# Designing a minibinder for a Ceratobasidium cyanovirin-N domain

The target is a cyanovirin-N domain-containing protein from Ceratobasidium theobromae.

Target sequence: MHFTNLLAFAGASLVAVSGVQAANNFGTTCNSITMTSNNVLRASCRKVNGSYSTSTLDLNRCVVNNSGNLGCQSNGNYAYSCNYCGLVGSGSTTMSCQCSPGGHYTTLNLNNCVGNNDGSLTC

Starting binder sequence: NEISENMSIEEAVEAIEELYEELEEKGEEEGSEELFMAVAFLRNVLWRILNEGITEEDVDKDIENLKKTFHVPEEIVEKFRKLFKLLAKLAQ

Modelled complex:
Amino acid sequence: MHFTNLLAFAGASLVAVSGVQAANNFGTTCNSITMTSNNVLRASCRKVNGSYSTSTLDLNRCVVNNSGNLGCQSNGNYAYSCNYCGLVGSGSTTMSCQCSPGGHYTTLNLNNCVGNNDGSLTC
Amino acid sequence: NEISENMSIEEAVEAIEELYEELEEKGEEEGSEELFMAVAFLRNVLWRILNEGITEEDVDKDIENLKKTFHVPEEIVEKFRKLFKLLAKLAQ
């Protein structure tokens, strides 16, 4: 008689987490992807109505430098300790930086951190 | 005159964009992700020159870092150095 509670627990929580991960992936609905500085991403992204909107995003809000390795973290402020940041190829979603400590090159696929909310880059 | 001290900012930026394309084409032909990373590095330097007013000395440091980090053909590296230093001087 308590079987329905088990289904609600398992289905809702796990699916919701996966859905948030899939909602990032800005590269599938955006074009003209570029960085305009060490930390600003710019892209033209598809809106729900089918038109496109250009927006920018300060990646310090989305990316962290974990001891020389880039990762996704709210307000991670990676650019305070990473330099020479840029996209690895025209229209690429992968960013490379030279980061402290060690001054090594590290990369991050920004699809892991960044999404498109009705034409606006978000994280 | 081609890469000369008489170039305007616009002419120097155009020459730099052509060098980016040359390196990216070479990277694609060779299957070298390293050359695409080098272009990303160099686009960052250009932005800093135009917007943060970095010096010719800063450019030389950036170019030495590029040379230590990536295997970009020396002829192309020196073309970037010359154009970036010209821009740094003009944009001061």
């Amino acid at each position: 008689m308590h079987f329905t509670n088990l289904l609600a627990f398992a289905g809702a929580s796990l699916v919701a987490v996966s859905g948030v991960q899939a909602a990032n992936n800005f590269g599938t609905t955006c074009n003209s992807i570029t960085m305009t500085s060490n930390n600003v991403l710019r892209a033209s992204c598809r809106k729900v109505n089918g038109s496109y909107s250009t927006s920018t995003l300060d990646l310090n809000r989305c990316v962290v430098n974990n001891s020389g390795n880039l990762g996704c973290q709210s307000n991670g402020n990676y650019a305070y300790s990473c330099n020479y940041c840029g996209l690895v190829g025209s229209g690429s979603t992968t960013m490379s930086c030279q980061c402290s400590p060690g001054g090594h090159y590290t990369t991050l696929n920004l699809n892991n951190c960044v999404g498109n909310n009705d034409g606006s880059l978000t994280c | 005159n081609e890469i000369s001290e008489n170039m305007s900012i616009e002419e120097a930026v155009e020459a730099i964009e052509e060098l980016y394309e040359e390196l990216e084409e070479k990277g694609e032909e060779e299957g070298s992700e390293e050359l695409f990373m080098a272009v990303a590095f160099l686009r960052n330097v250009l932005w800093r020159i135009l917007n943060e007013g970095i010096t010719e000395e800063d450019v030389d440091k950036d170019i030495e870092n590029l040379k230590k980090t990536f295997h970009v053909p020396e002829e192309i590296v020196e073309k970037f150095r010359k154009l970036f230093k010209l821009l740094a001087k003009l944009a001061q």

All structures and outcomes below are computed predictions, and none has been tested in the laboratory.

## Step 1: E24Y/V45H/N65Y

In the starting binder, Glu24 in helix 1 grazed the target's Ser90, Val45 in helix 2 rested against target Tyr84, and Asn65 in helix 3 hydrogen-bonded to target Gln98. Binding was evaluated for E24Y/V45H/N65Y, which was predicted to hurt it greatly. The variant had no reliable placement on the target. Three new rings may have crowded the interface, though none could be blamed individually.

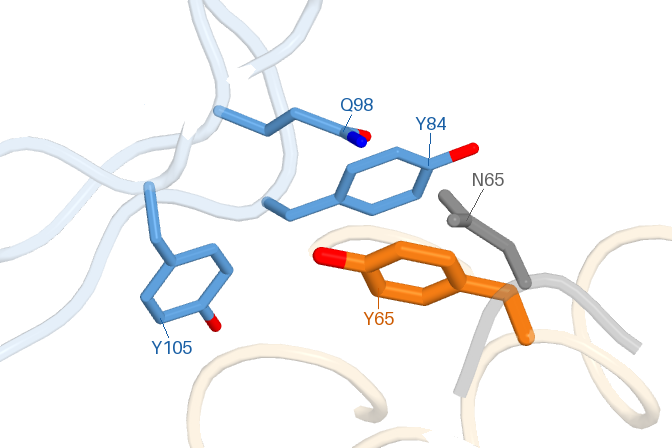
N65Y near target Tyr84, Gln98 and Tyr105, with the old side chain gray, the new one orange and target residues blue. Throughout, dashed lines are the polar contacts of just the one model drawn; the text goes by what most predictions agree on, which may be fewer bonds.

## Step 2: R48K/D62A

The binder's Arg48 brushed target Tyr84, while Asp62 in helix 3 lay against that tyrosine and hydrogen-bonded to it. R48K/D62A weakened predicted binding, and no dependable complex emerged. Lysine keeps arginine's charge, whereas alanine cannot replace a carboxylate's hydrogen bond, making D62A the likelier cause.

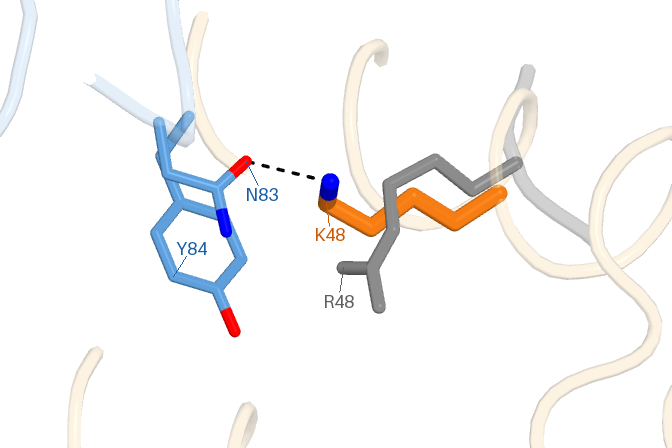
R48K beside target Asn83 and Tyr84.

## Step 3: F36L/R81E

Binder Phe36 in helix 2 leaned on target Val88, and Arg81 in helix 4 had no lasting target contact. When F36L/R81E was applied, predicted binding went far down, with the binding mode left uncertain. Leucine may have covered the valine less well, or the charge reversal may have disturbed the binder itself.

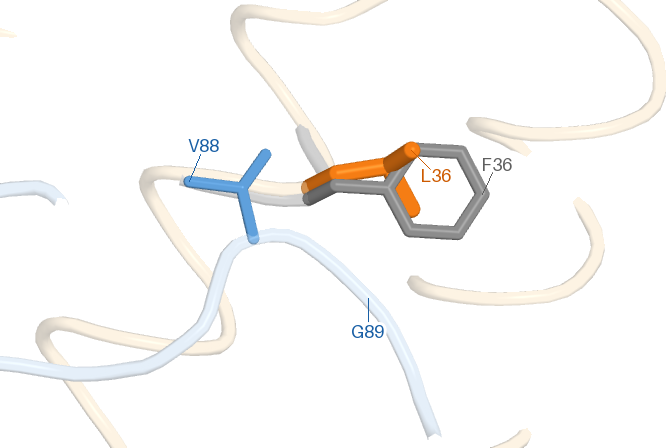
F36L, overlaid on the earlier design's pose, near target Val88 and Gly89.

## Step 4: A40Y/D62N

Ala40 in the binder's helix 2 sat against target Gly86, and Asp62 made its hydrogen bond to target Tyr84. The A40Y/D62N variant was expected to bind far more weakly than the starting design, which remained the best. It found no convincing pose. Alanine facing glycine suggests a close approach with little room for a ring, and asparagine also removed the charge beside Tyr84.

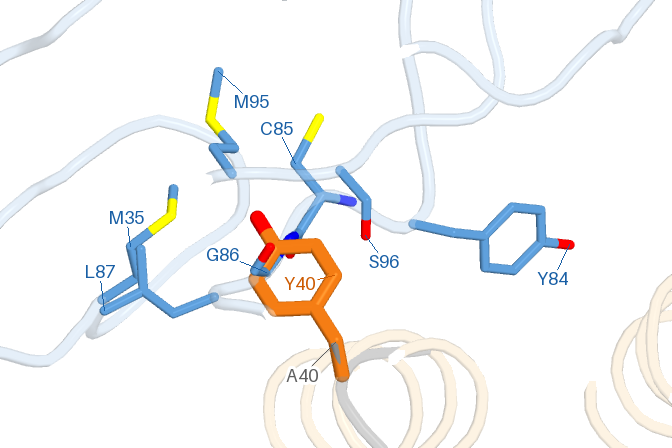
A40Y, overlaid on the earlier pose, among target residues including Cys85, Gly86 and Leu87.

## Step 5: M37I/T69H/F70L

Binder Met37 in helix 2 touched target Val88. Thr69 in helix 3 and Phe70 in the following loop both lay against target Tyr105. Under M37I/T69H/F70L, predicted binding was far better, and this became the best design so far.

Ile37 now met the target's Ser96 and Tyr105. His69 added a hydrogen bond to target Gln98 and, like Leu70, kept contact with Tyr105. Binder Asn65 also settled against target Tyr84. A snugger nonpolar cluster around Tyr105 could explain the gain, but the credit belonged to the three substitutions together.

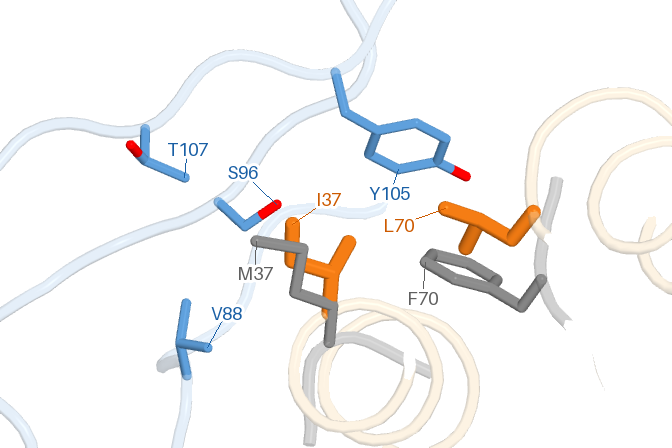
M37I and F70L with target Val88, Ser96, Tyr105 and Thr107.

## Step 6: E24D/F36R

In this binder, Glu24 skimmed the target's Gly89 and Ser90, and Phe36 still covered target Val88. E24D/F36R put predicted binding far below the best design so far, without a trustworthy pose. Arginine probably suited the nonpolar valine poorly, although the shortened acid at position 24 could have contributed.

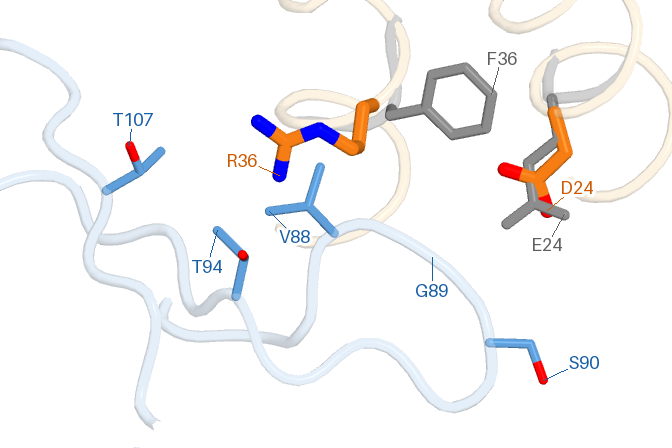
F36R and E24D, overlaid on the earlier pose, near target Val88, Gly89 and Ser90.

## Step 7: E24Q/L70R

Binder Glu24 lay at the fringe by target Gly89 and Ser90, while Leu70 pressed on target Tyr105. Binding was evaluated for E24Q/L70R, and the prediction was a severe loss. No pose could be assigned with confidence. Glutamine is close to glutamate in size, so the more likely problem was a long, charged arginine in the cluster around Tyr105.

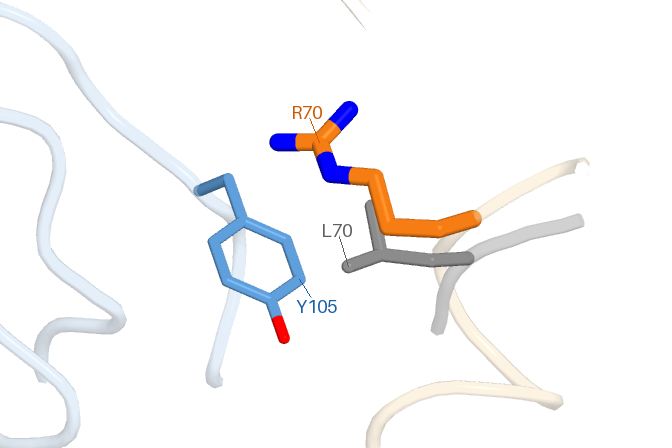
L70R beside target Tyr105.

## Step 8: N44T/L70I

Asn44 in the binder's helix 2 lay against target Tyr84 and hydrogen-bonded to both Asn38 and the Cys85 backbone of the target. Leu70 contacted target Tyr105. N44T/L70I greatly weakened predicted binding.

Thr44 kept the Tyr84 contact but made neither hydrogen bond, and binder Asn65 lost touch with Tyr84. Ile70 still reached Tyr105. Threonine's shorter side chain probably could not bridge two partners as the amide had, though isoleucine's different shape may also have mattered.

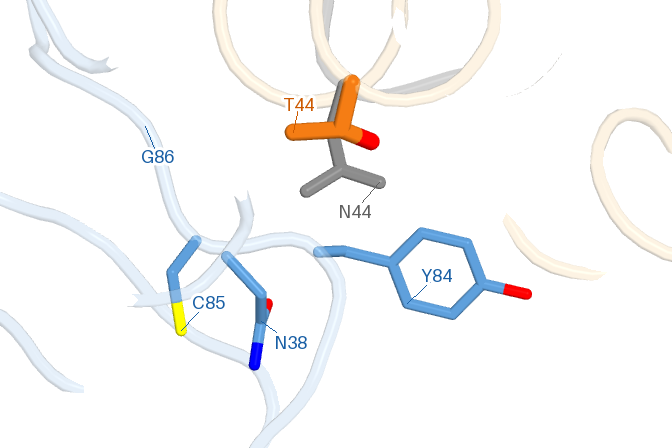
N44T with target Asn38, Tyr84, Cys85 and Gly86.

## Step 9: I37V/F41Y/N65D

Binder Ile37 touched target Ser96 and Tyr105, and Phe41 in helix 2 spanned target Tyr84 and Tyr105. Asn65 contacted Tyr84 and hydrogen-bonded to target Gln98. With I37V/F41Y/N65D applied, computed binding fell sharply and the pose became unreliable. Individually modest changes, a lost methyl, an added hydroxyl and a new charge, may have added up at the center of the interface.

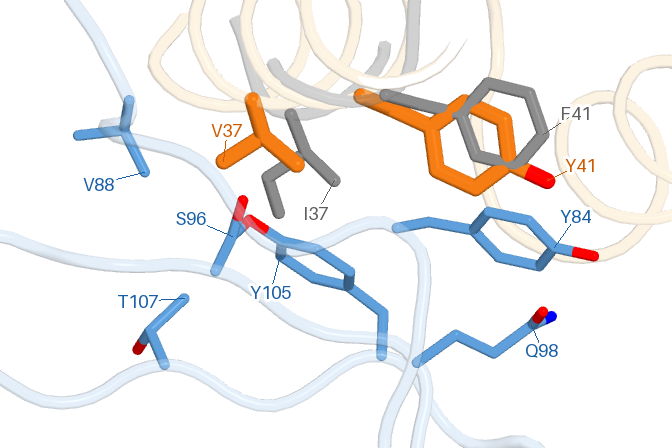
I37V and F41Y near target Tyr84, Ser96, Gln98 and Tyr105.

## Step 10: I37A/F41Y

The binder again began with Ile37 against target Ser96 and Tyr105, and Phe41 against both target tyrosines. The I37A/F41Y variant was predicted to bind far more weakly than the best design so far, and it lacked a credible pose. A large loss thus needed no change at Asn65. Alanine may have left a gap, or the new hydroxyl may have fitted poorly.

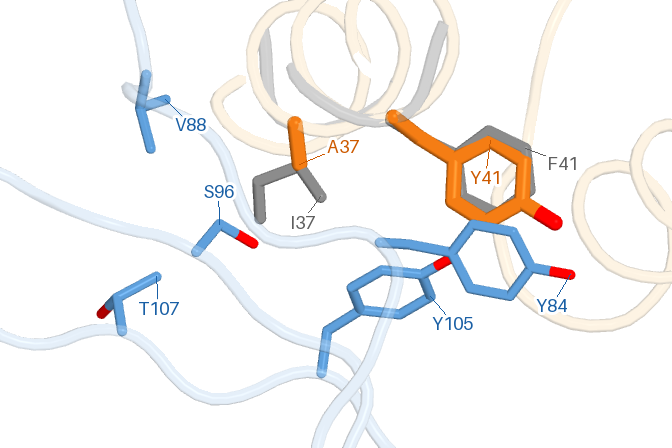
I37A and F41Y, overlaid on the earlier pose, near target Tyr84, Ser96 and Tyr105.

## Step 11: W47L/H69Y

Trp47 in the binder's helix 2 lay over target Thr36 and Ser37 and hydrogen-bonded to the Thr36 backbone. His69 touched target Tyr105 and hydrogen-bonded to target Gln98. Under W47L/H69Y, modelled binding was better, and both substitutions were carried forward.

Leu47 retained only the nonpolar contact with Thr36, while Tyr69 rested on target Gly103 and Tyr105. Both hydrogen bonds were gone, so neither appeared essential. A better steric fit may have outweighed them, but the contacts did not settle why.

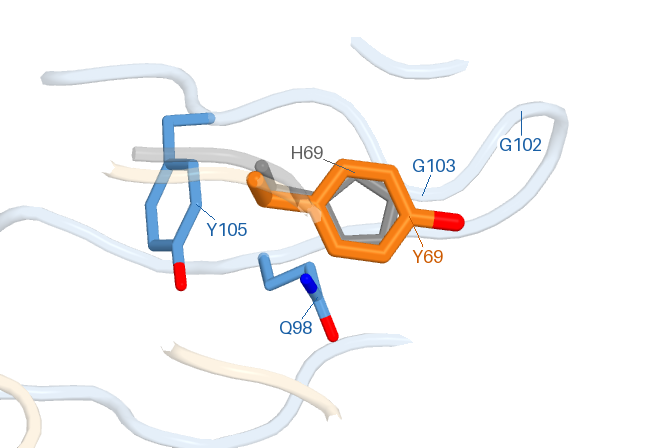
H69Y with target Gln98, Gly102, Gly103 and Tyr105.

## Step 12: N44S/N65V/Y69Q

Binder Asn44 bonded to target Asn38 and the Cys85 backbone, Asn65 bonded to target Gln98, and both touched target Tyr84. Tyr69 lay on target Gly103 and Tyr105. N44S/N65V/Y69Q brought predicted binding down relative to the best design so far.

Ser44 and Val65 stayed against Tyr84 but lost their hydrogen bonds. Gln69 kept the Tyr105 contact and bonded to the Gly103 backbone, which apparently did not make up for losing the two asparagines.

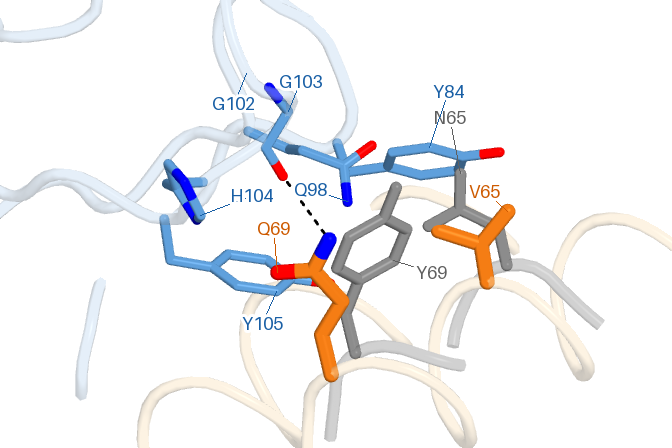
Y69Q and N65V near target Tyr84, Gln98, Gly103 and Tyr105.

## Step 13: R48K/Y69T

Binder Arg48 only grazed target Tyr84, and Tyr69 covered target Gly103 and Tyr105. Binding was evaluated for R48K/Y69T, which was predicted to help, making this the best design so far.

Lys48 remained marginal. The restored Thr69 both touched Tyr105 and hydrogen-bonded to it, a plausible though unisolated source of the gain. Binder Ala40 lost a contact with target Val88, as did Asn65 with Tyr84. That lysine was tolerated here strengthened the suspicion of D62A in step 2.

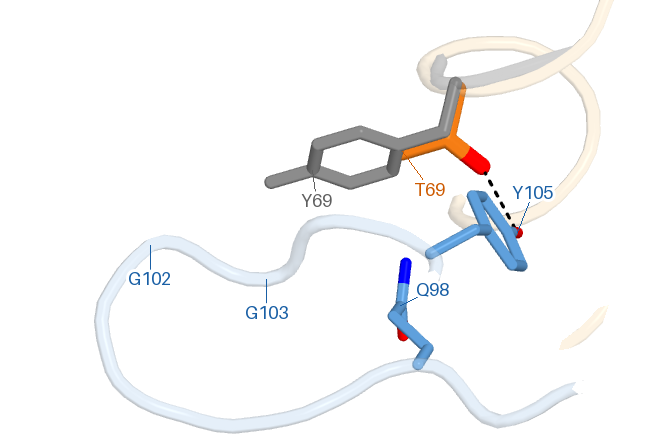
Y69T with target Gln98, Gly102, Gly103 and Tyr105.

## Step 14: F41I/L47V/K48V

Along the binder's helix 2, Phe41 bridged target Tyr84 and Tyr105, Leu47 met target Thr36, and Lys48 brushed Tyr84. F41I/L47V/K48V drastically weakened predicted binding and left no clear pose. Removing the ring may have opened a gap between the tyrosines. All three replacements are also beta-branched, which tends to destabilize a helix.

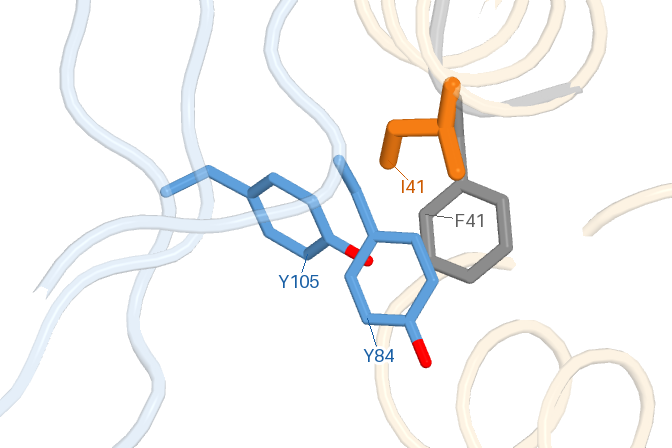
F41I, overlaid on the earlier pose, with target Tyr84 and Tyr105.

## Step 15: F41Y/N65H/L70Y

Binder Phe41 contacted both target tyrosines, Asn65 hydrogen-bonded to target Gln98, and Leu70 adjoined target Tyr105. When F41Y/N65H/L70Y was applied, expected binding dropped steeply, with no reliable complex. Three enlarged side chains may have overfilled this region. F41Y had now featured in several large losses, though always alongside other substitutions.

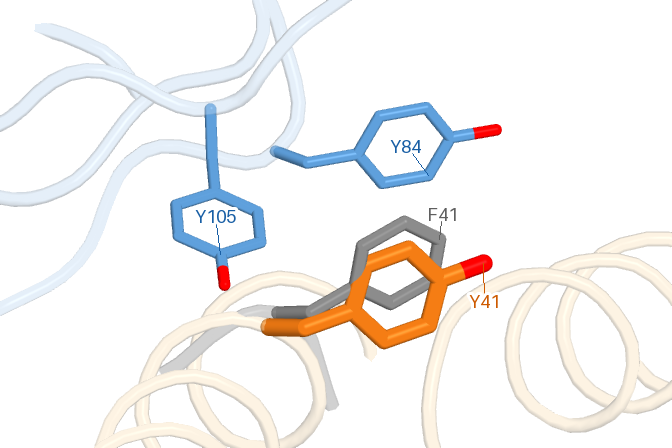
F41Y with target Tyr84 and Tyr105.

## Step 16: I37T/N44L

Binder Ile37 sat against target Ser96 and Tyr105. Asn44 touched target Tyr84 and Cys85 and bonded to Asn38 and the Cys85 backbone. The I37T/N44L variant was predicted to bind far more weakly than the best design so far, and its placement was uncertain. Polarity was probably mismatched at both sites: threonine brought a hydroxyl to a largely nonpolar contact, and leucine cannot form side-chain hydrogen bonds.

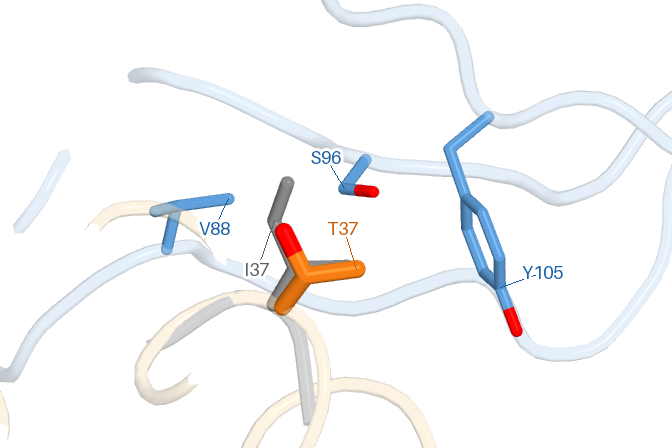
I37T, overlaid on the earlier pose, near target Val88, Ser96 and Tyr105.

## Step 17: F41M/K48Q

The binder's Phe41 lay against target Tyr84 and Tyr105, while Lys48 made only slight contact with Tyr84. Under F41M/K48Q, computed binding was far worse, and no firm pose was found. Methionine is hydrophobic but flexible, so the loss suggested that a flat, rigid ring mattered here. A role for the lost charge at position 48 could not be excluded.

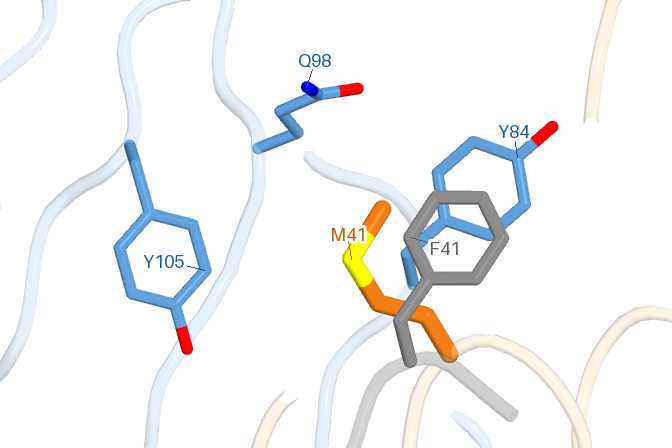
F41M with target Tyr84, Gln98 and Tyr105.

## Step 18: N44Y/T69I

Binder Asn44 held its hydrogen bonds to target Asn38 and the Cys85 backbone, and Thr69 its bond to target Tyr105. N44Y/T69I sent predicted binding far below the best design so far, with no dependable pose. Position 69 had accepted histidine and tyrosine, so the stronger suspect was a bulky ring in place of the bridging amide of Asn44.

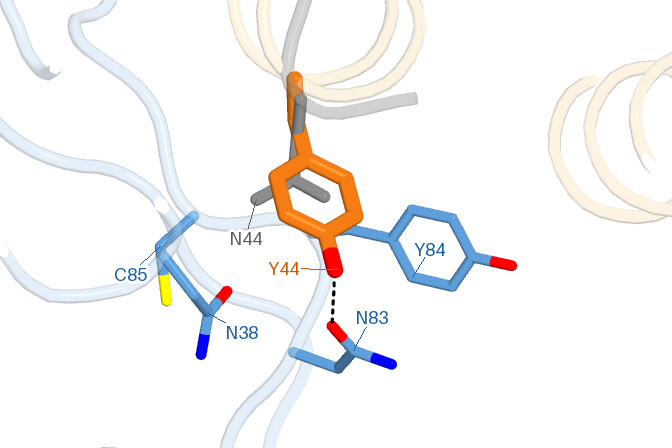
N44Y with target Asn38, Asn83, Tyr84 and Cys85.

## Step 19: L47W/K48E/L70K

Binder Leu47 touched target Thr36, Lys48 skimmed target Tyr84, and Leu70 lay against target Tyr105. Binding was evaluated for L47W/K48E/L70K, which was predicted to harm it greatly. The pose was again unresolved. Earlier designs had accommodated Trp47, so the charge changes were likelier causes, especially Lys70, which echoed the arginine of step 7.

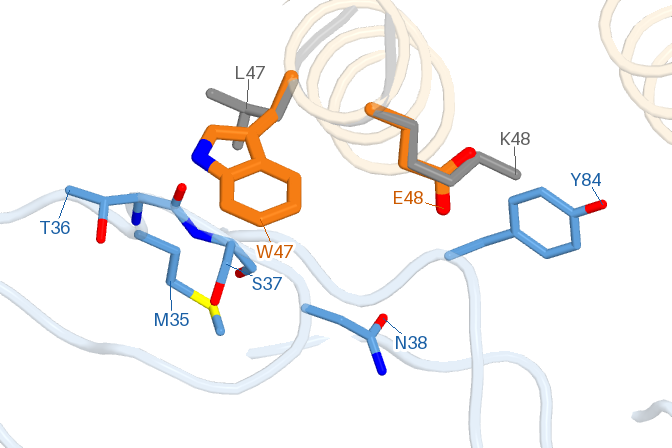
L47W and K48E, overlaid on the earlier pose, near target Thr36, Ser37, Asn38 and Tyr84.

## The overall best design

The best design came from step 13. It differed from the start by M37I/W47L/R48K/F70L, position 69 having returned to threonine. Its interface was confidently modelled, and its predicted binding was far better than the starting binder's.

Final binder sequence: NEISENMSIEEAVEAIEELYEELEEKGEEEGSEELFIAVAFLRNVLLKILNEGITEEDVDKDIENLKKTLHVPEEIVEKFRKLFKLLAKLAQ

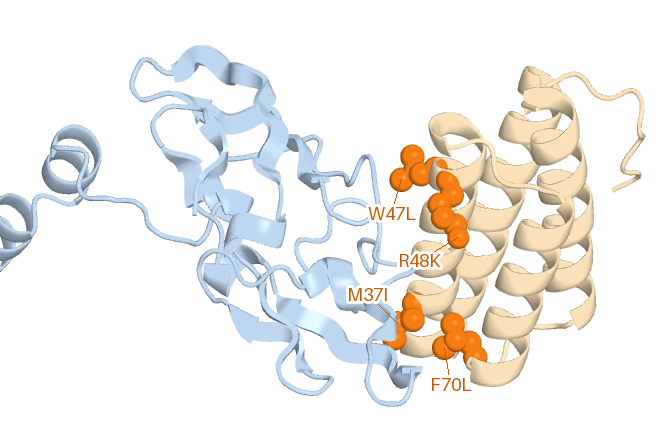
The final complex, with the target pale blue, the binder pale orange and the side chains that differ from the start as orange spheres.

## What this target wants

The predictions favored an interface built around the target's Tyr84 and Tyr105. Because substitutions always came in groups, the preferences at single positions are inferences.

The favored nonpolar core had binder Phe41 spanning both tyrosines, Val45 on Tyr84, and Ile37 and Leu70 against Tyr105. Binder Ala40 suited the close approach to target Gly86, and Leu47 sufficed at target Thr36.

Around that core, the predictions favored precisely placed polar groups. Binder Asn44 bridged target Asn38 and the Cys85 backbone, Asp62 bonded to target Tyr84, Asn65 to target Gln98, and Asn51 to the target's Thr36 backbone. Binder position 69 was more permissive, with threonine bonding to Tyr105 in the best design, and the peripheral position 48 accepted arginine or lysine.

The predictions argued against replacing binder Phe41, Asn44, Asp62 or Asn65, shrinking Ile37, putting a ring at position 40, or placing a positive charge at position 70. Both variants that replaced Phe36 also fared poorly, although it was not among the final design's main contacts.